# Reading the interface between an antibody and a small auxin-up RNA protein

The starting design was an antibody Fv of 232 residues, set against helices and neighboring loops of a small auxin-up RNA protein from Pentapetalae. Every structure here was modeled, and every binding outcome is a prediction from those models rather than a measurement.

Target sequence: MPKKVEFEGRKIAPRGHFVVYVGIEMKRFVVPLSFLKNPLFRQLLDKAAEEYGFDNTTRITLPCDEATFHSLIAILSK

Starting design: VH: EVQLVQSGAEVKKPGESLKISCKGSGYTDTSFWIGWVRQMPGKGLEWMGIILLSRGHTRYSPSFQGQVTISADKSITTAYLQWSSLKASDTAMYYCARAESIFFSYFDHWGQGTLVTVSS VL: DIVMTQTPLSSPVTLGQPASISCRSSQSLLNLLEINKLYWLQQRPGQPPRLLIYEASKRASGVPDRFSGSGAGTDFTLKISRVEAEDVGVYYCMQNLNGLVTFGGGTKVEIK

Modelled complex:
């Protein structure tokens, strides 16, 4: 069962999850791998690579603000 | 249908410059990555580098950094590989290959190859 | 650089019999998304390379189901369950963990 998205300061992501950074403050979020099944989320990751280039191969930064990210998470968690 | 069409074979002398091309078709945009791969006669594959056509983001293999220039013209969906001064050791087949996504799919389409022969 | 070591270098196989190719990496190929960034390519004689397997185990479009990939971390295997004449060629493993791609040395599959 996938875990809900939650804010966890500097903790390592649990198995079955990964870390993304969002917004100009680079806020850290832990998201479940199940989100990779959703085409909208996969598209967001691809857009991140287009925006930031290779910086996203070791650290994933999303090109959206925190409010937009929370809306996406609400959709994905249903 | 996605296709990568490379420029024709080249016969050059050491010291000459060269720019070869890889043109994509079957797309409506330039949001994809083109990589370059060298294969010397009778040898294996060597990754040279990659470019995002839309933004020009590039990365080179350490072995090829400073030896070649990778560039693009997004208006014609074309990537380029360029030498300022060819050496006989540059004799090889050169392939371009597409990555639709660096996260999920890599080198899913390949060009036909460009044979470059450098000899006196 | 991540070193990719393939064995065997040459695999002569009787038509209709299985072939198995090993690839070992100098470090784990599991990325931040828990995806093994290991790929298998086929290069038939006189042709460009072709993607066979991505993410260690997923068949690319149009690849027959006699090709299968397995493994995780540092040890990976490509199997051809029943070799056909069209399977002659050189097979390469390839990694793209951090955007710096490296290939294995290749394994030549041929009919004996």
């Amino acid at each position: 069962m996938p875990k809900k998205v939650e804010f966890e300061g500097r903790k390592i992501a649990p198995r079955g999850h990964f870390v993304v950074y969002v917004g100009i403050e680079m806020k850290r979020f832990v998201v479940p791998l199940s989100f990779l099944k959703n085409p909208l989320f996969r598209q967001l990751l691809d857009k991140a690579a287009e925006e930031y280039g290779f910086d996203n191969t070791t650290r994933i930064t999303l090109p959206c603000d925190e409010a937009t990210f929370h809306s996406l998470i609400a959709i994905l968690s249903k | 249908e996605v296709q990568l069409v490379q420029s024709g074979a080249e016969v050059k002398k050491p010291g000459e410059s060269l720019k070869i091309s890889c043109k994509g078709s079957g797309y409506t945009d330039t949001s994809f990555w083109i990589g370059w791969v060298r294969q010397m006669p009778g040898k294996g594959l060597e990754w040279m580098g990659i470019i995002l056509l839309s933004r020009g983001h590039t990365r080179y293999s350490p072995s090829f950094q400073g030896q070649v220039t990778i560039s693009a013209d997004k208006s014609i969906t074309t990537a380029y590989l360029q030498w300022s001064s060819l050496k006989a050791s540059d004799t090889a087949m050169y392939y371009c290959a597409r990555a639709e996504s660096i996260f999920f799919s890599y080198f899913d389409h390949w060009g036909q190859g460009t044979l470059v022969t450098v000899s006196s | 650089d991540i070193v990719m070591t393939q064995t065997p270098l040459s695999s002569p196989v009787t038509l209709g019999q299985p072939a198995s190719i090993s690839c070992r990496s100098s470090q784990s190929l599991l990325n931040l998304l828990e995806i093994n960034k290991l790929y298998w390519l086929q290069q038939r004689p006189g042709q460009p390379p072709r993607l066979l397997i991505y993410e260690a185990s997923k068949r690319a479009s149009g690849v027959p189901d006699r090709f299968s990939g397995s493994g995780a971390g540092t040890d990976f295997t490509l199997k051809i369950s029943r070799v056909e004449a069209e399977d002659v060629g050189v097979y390469y493993c390839m990694q793209n963990l951090n955007g710096l791609v490296t290939f294995g040395g290749g394994t030549k599959v041929e009919i004996k």

Binder residues carry H: or L: for the heavy or light chain, and target residues have no prefix. Numbering runs sequentially along each chain and follows no antibody scheme.

CDR-H3 laid H:F103 and H:F104 across a largely hydrophobic surface that included L36, L45 and A49. Beside them, CDR-L1 set L:L33 against F18, L36 and I60. CDR-H1 and CDR-H2 covered F54 and the acidic pair E50 and E51. Each variant was built on the best design so far, called the baseline, and compared with it.

## CDR-H3 and the light-chain loops

H:F103N/L:L33N was likely a large setback. H:F103 had rested against L45, A49 and N56, and L:L33 against F18, L36 and I60. With asparagine at both positions, the binder could not be placed reliably. Small polar amides probably suited this greasy surface poorly, though the effects of the two edits could not be separated.

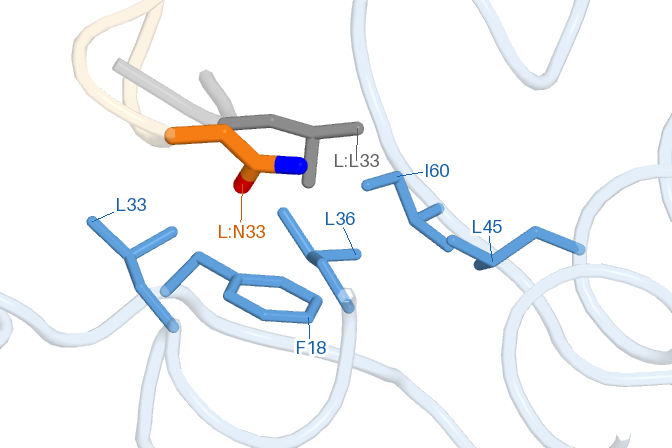
L:L33N laid onto the earlier design's pose, with the old side chain in gray, the new one in orange, and target residues F18, L33, L36, L45 and I60 in blue. Throughout, dashed lines are the polar contacts of just the one model drawn; a bond that most other predictions lack is treated as absent in the text.

The L:L32Q variant was a stronger predicted binder than the baseline. The leucine had simply leaned on T58. Glutamine lay against T58 and I60 and formed hydrogen bonds to the backbone of T57 and T58. Loops often leave backbone groups free for an amide to pair with, which may explain the gain. The edit was carried forward.

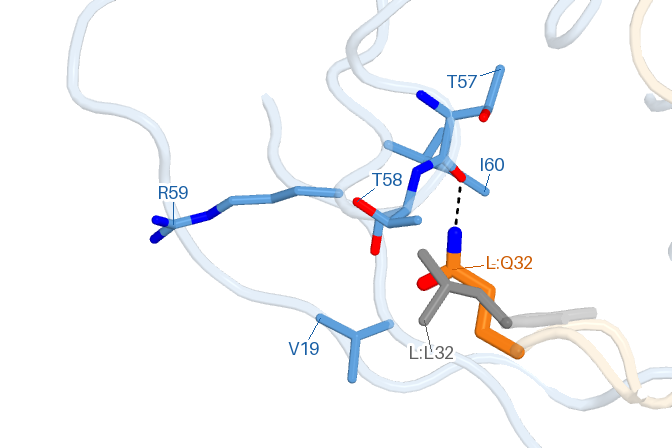
L:L32Q beside target residues T57, T58, R59 and I60.

In simulations of the complex, the L:N98D variant was predicted to bind about as favorably as the baseline. This CDR-L3 position only grazed T57 and T58 with either side chain, so the added negative charge apparently had little to act on. The edit was not kept.

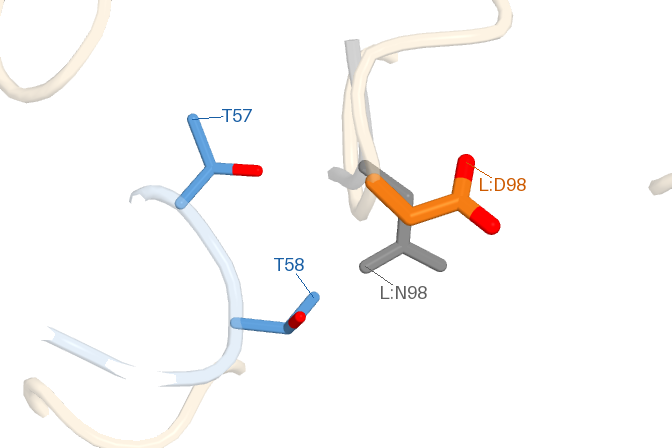
L:N98D near target residues T57 and T58.

## The heavy-chain loops along the helix

Upon H:R55Y, the complex was predicted to form about as readily. In CDR-H2, arginine's salt bridge with E51 gave way to a tyrosine lying against E50 and E51. The new packing may have offset the lost charge pair, and the baseline kept its arginine.

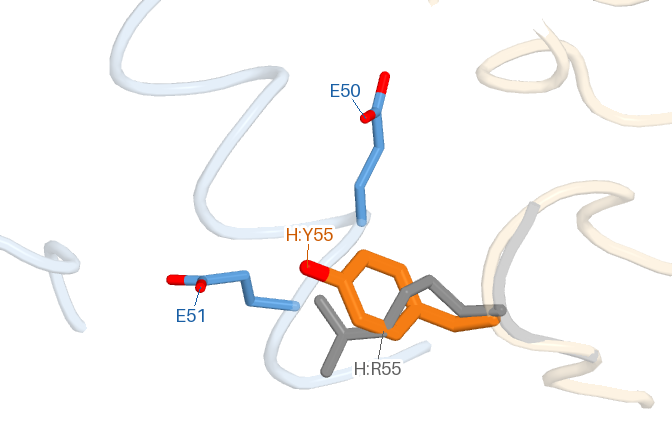
H:R55Y with target residues E50 and E51.

H:F104Q was likely a setback. The phenylalanine had nestled against L36, R42 and L45, whereas glutamine found no lasting partner. L:Q32 also lost its packing against T58. Leucines and the hydrocarbon stem of an arginine make a good bed for an aromatic ring, and a flexible polar side chain was probably a poor substitute.

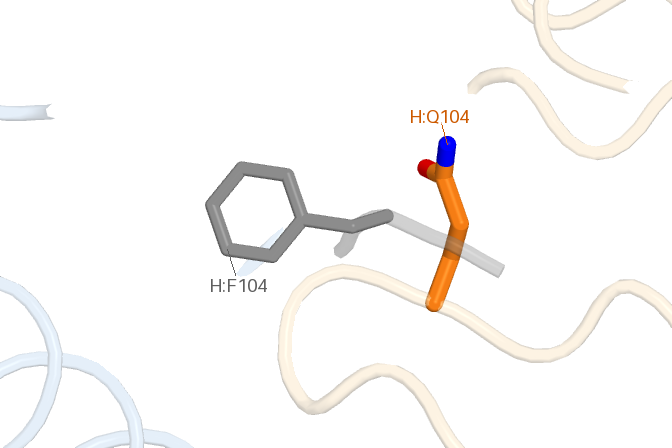
H:F104Q, with the old binder laid onto the new pose and no target residue near enough to draw.

The H:S31N variant was little different from the baseline in predicted binding. In CDR-H1, serine's hydrogen bond to E50 became a simple packing contact, and H:R55 settled against E51. The hydrogen bond seemed replaceable, but with no clear gain, serine stayed.

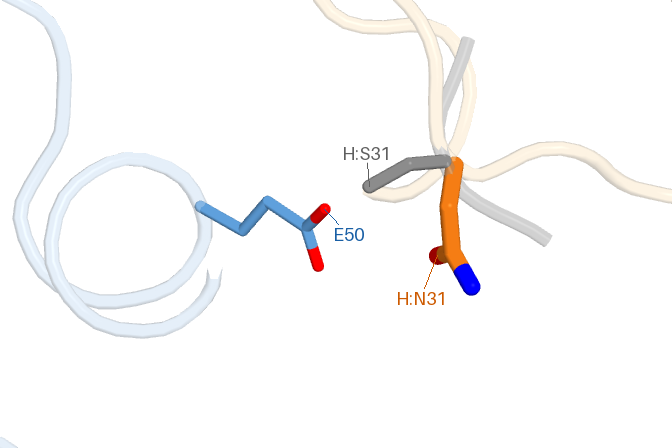
H:S31N next to target residue E50.

In the modeled complex, the H:I102Y variant was expected to bind about as favorably as the baseline. Isoleucine and tyrosine both met A49 and F54, while L:Q32 lost its packing against T58. This CDR-H3 position apparently had room for a ring but offered it no new partner, and the edit was left behind.

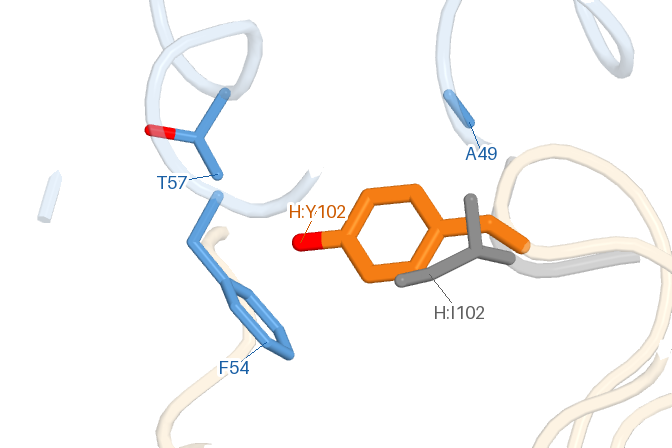
H:I102Y among target residues A49, F54 and T57.

## CDR-L1 and the surface around F18

Upon L:L33F, the complex was predicted to form more readily. In the baseline model, leucine touched F18 and L36. Phenylalanine kept those contacts and reached L45 and I60 as well, although L:Q32 no longer leaned on T58. The broader ring probably filled this hydrophobic patch more completely. It joined L:L32Q in the baseline.

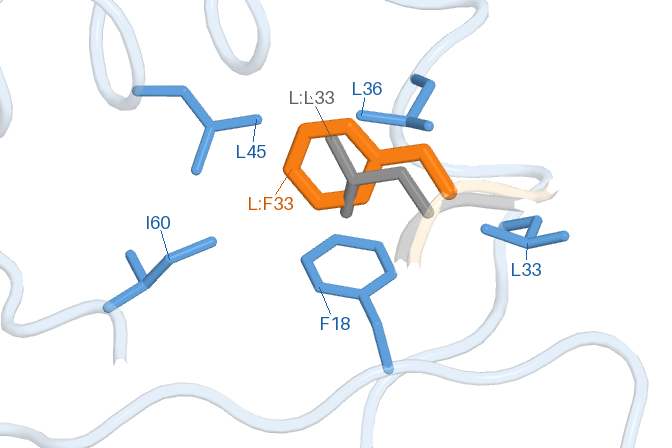
L:L33F among target residues F18, L33, L36, L45 and I60.

L:F33Y was likely a large setback. Phenylalanine had spanned F18, L36, L45 and I60, but the tyrosine variant gave no trustworthy binding arrangement from which to read contacts. Tyrosine adds only a hydroxyl. One plausible reading is that this group would be crowded, or buried among nonpolar side chains without a hydrogen-bond partner.

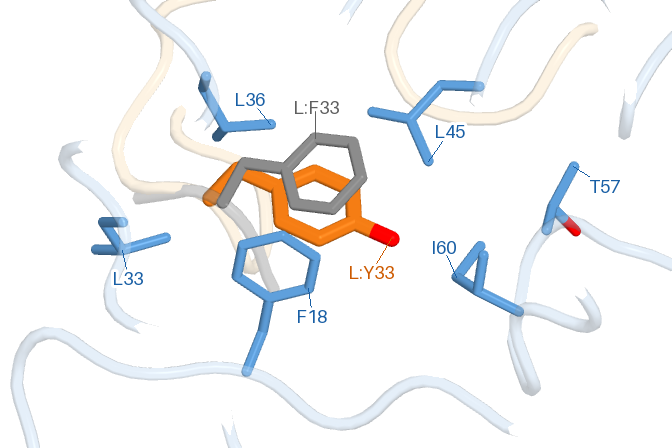
L:F33Y with target residues F18, L33, L36, L45, T57 and I60.

The H:L52F/L:F33V variant was a weaker predicted binder than the baseline. In CDR-H2, H:F52 lay against E50 just as the leucine had. L:V33 held F18 and L36 but fell short of L45 and I60, and H:F103 lost touch with A49 and T57. The contacts suggested that valine was too small, but neither edit was tested alone.

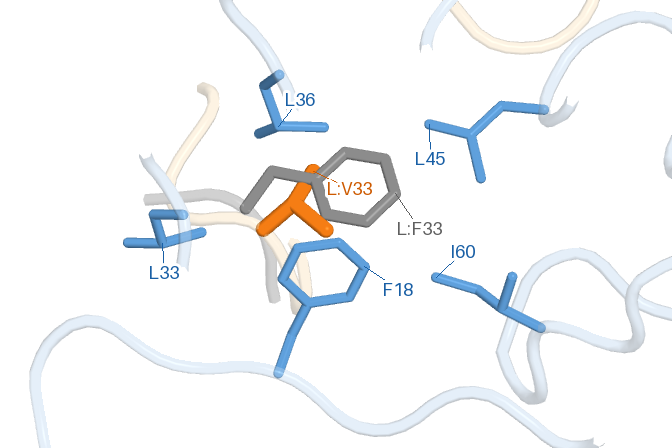
L:F33V among target residues F18, L33, L36, L45 and I60.

In simulations, the L:E34Q variant was predicted to bind less favorably than the baseline. Both side chains rested against the target's L33, but only glutamate made a hydrogen bond to the backbone of G16. The two are nearly the same shape, so the loss probably reflected chemistry: a carboxylate accepts hydrogen bonds more strongly than an amide.

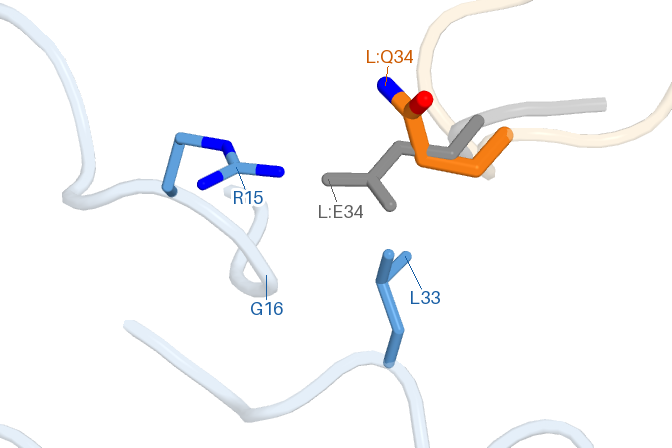
L:E34Q beside target residues R15, G16 and L33.

## From D46 to F54

Upon H:W33N, the complex was expected to form about as readily. The CDR-H1 tryptophan had covered A49 and F54, while asparagine merely brushed E50. Its neighbors rearranged: H:L52 moved from E50 to F54, H:I102 moved from F54 to A49, and H:S54 gained a hydrogen bond to the E50 backbone. Those shifts may have made up for the missing ring. The baseline was unchanged.

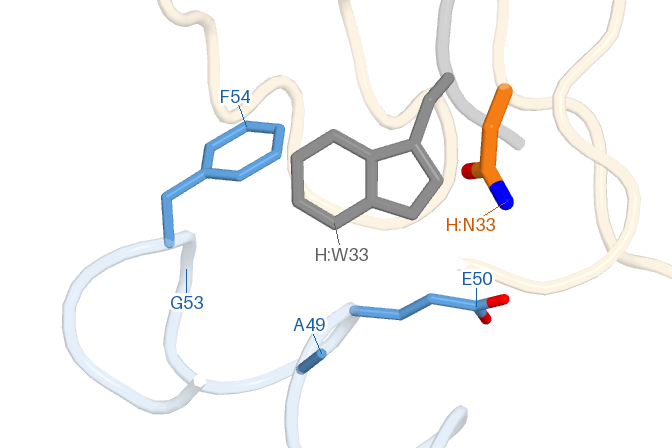
H:W33N with target residues A49, E50, G53 and F54.

H:S101K was likely a setback. This CDR-H3 serine had formed a hydrogen bond with D46. Lysine lay against D46 without making a salt bridge, despite their opposite charges. Elsewhere, H:W33 lost A49, and L:F33 traded L45 for the target's L33. The long side chain probably fitted badly where a short hydroxyl had been well placed.

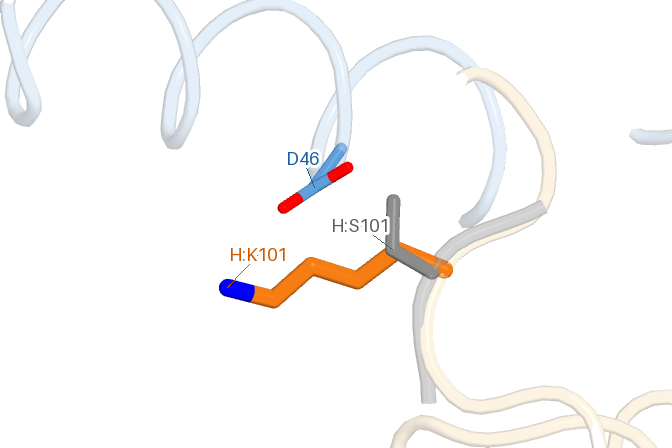
H:S101K next to target residue D46.

The H:R55K variant roughly matched the baseline in predicted binding. Lysine preserved the salt bridge with E51 but not arginine's packing against it. Since tyrosine had also been tolerated, the position seemed to require neither a particular shape nor a positive charge. Arginine remained.

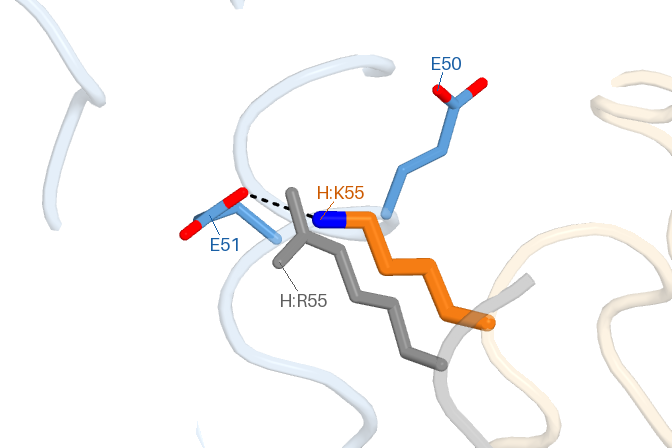
H:R55K with target residues E50 and E51.

## CDR-L1 and CDR-H1

In the modeled complex, the L:F33I variant was predicted to bind less favorably than the baseline. Isoleucine retained F18 and L36 but gave up L45 and I60. H:F103 also lost T57 and I60, while H:R55 gained a hydrogen bond to the E50 backbone. Hydrophobicity alone was apparently not enough to match the reach of a flat phenyl ring.

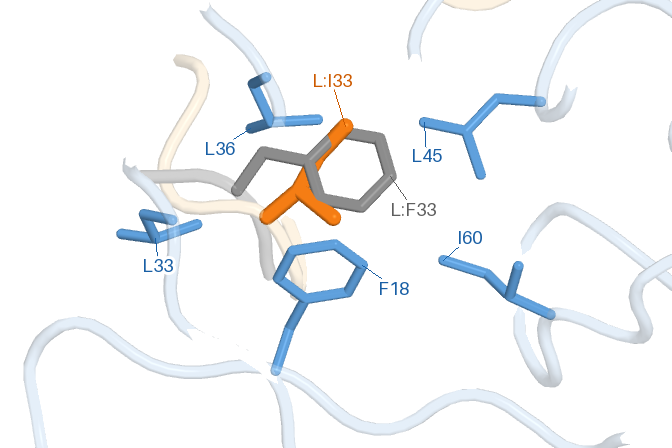
L:F33I among target residues F18, L33, L36, L45 and I60.

Upon H:S31G, the complex was predicted to form about as readily. Glycine lost the serine's hydrogen bond and only skimmed E50. Together with the asparagine variant, this suggested that the bond contributed little, perhaps because water could serve the glutamate equally well. The edit was not kept.

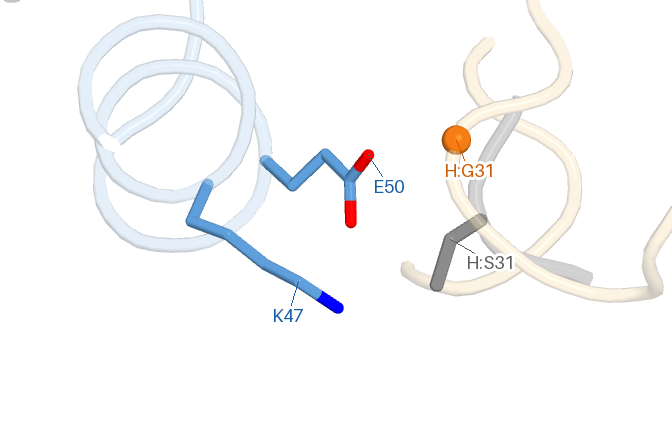
H:S31G near target residues K47 and E50.

H:W33Y/H:Y106P was likely an improvement. H:Y33 kept the tryptophan's contact with F54 and let go of A49. In CDR-H3, neither H:Y106 nor H:P106 held a consistent contact with the target. New contacts appeared elsewhere: H:H57 met F54, L:Q32 met F18, and L:F33 met the target's L33. A smaller ring, a loop stiffened by proline, or both may have let the binder settle more closely, so neither edit could take the credit alone. Both were carried forward.

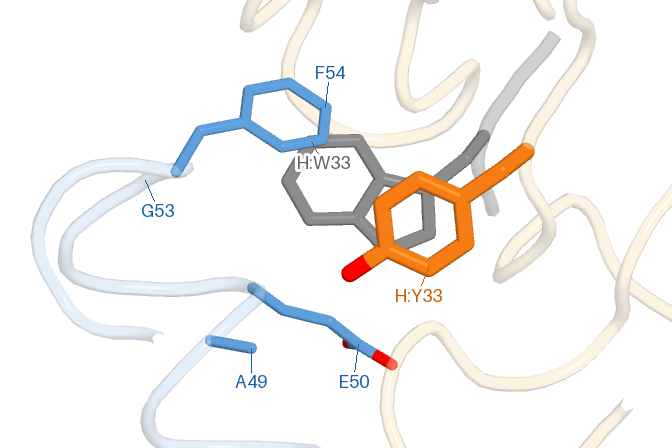
H:W33Y with target residues A49, E50, G53 and F54.

## The whole interface

The best design of the series combined H:W33Y/H:Y106P with L:L32Q/L:L33F. Its predicted binding was far better than that of the starting design, and its interface was modeled with confidence.

Final design: VH: EVQLVQSGAEVKKPGESLKISCKGSGYTDTSFYIGWVRQMPGKGLEWMGIILLSRGHTRYSPSFQGQVTISADKSITTAYLQWSSLKASDTAMYYCARAESIFFSPFDHWGQGTLVTVSS VL: DIVMTQTPLSSPVTLGQPASISCRSSQSLLNQFEINKLYWLQQRPGQPPRLLIYEASKRASGVPDRFSGSGAGTDFTLKISRVEAEDVGVYYCMQNLNGLVTFGGGTKVEIK

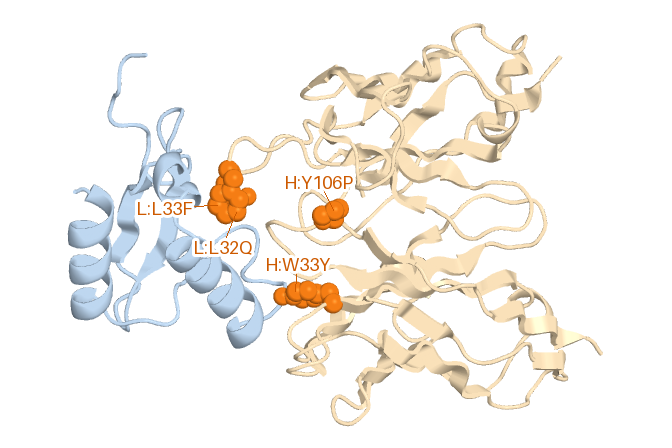
The whole final complex, with the target in pale blue, the binder in pale orange, and the side chains that differ from the start as orange spheres.

Above all, the predictions favored nonpolar rings over the surface formed by F18, L36, L45 and I60. L:F33, H:F103 and H:F104 carried this part of the interface, although H:F103 was never varied alone. In place of L:F33, leucine and isoleucine did less well and tyrosine did far worse.

Around that core, the models favored well-placed hydrogen bonds: an amide at L:Q32 for the T57 backbone, a carboxylate at L:E34 for the G16 backbone, and a small hydroxyl at H:S101 for D46. H:Y33 and H:P106 were favored as a pair. The side facing E50, E51 and F54 was more forgiving, with single edits at H:S31, H:W33, H:R55 and H:I102 making little difference.

For predicted binding, the changes to avoid were polar or smaller side chains in the hydrophobic core, a neutral amide in place of L:E34, and a long lysine opposite D46, however attractive the charge pairing looked.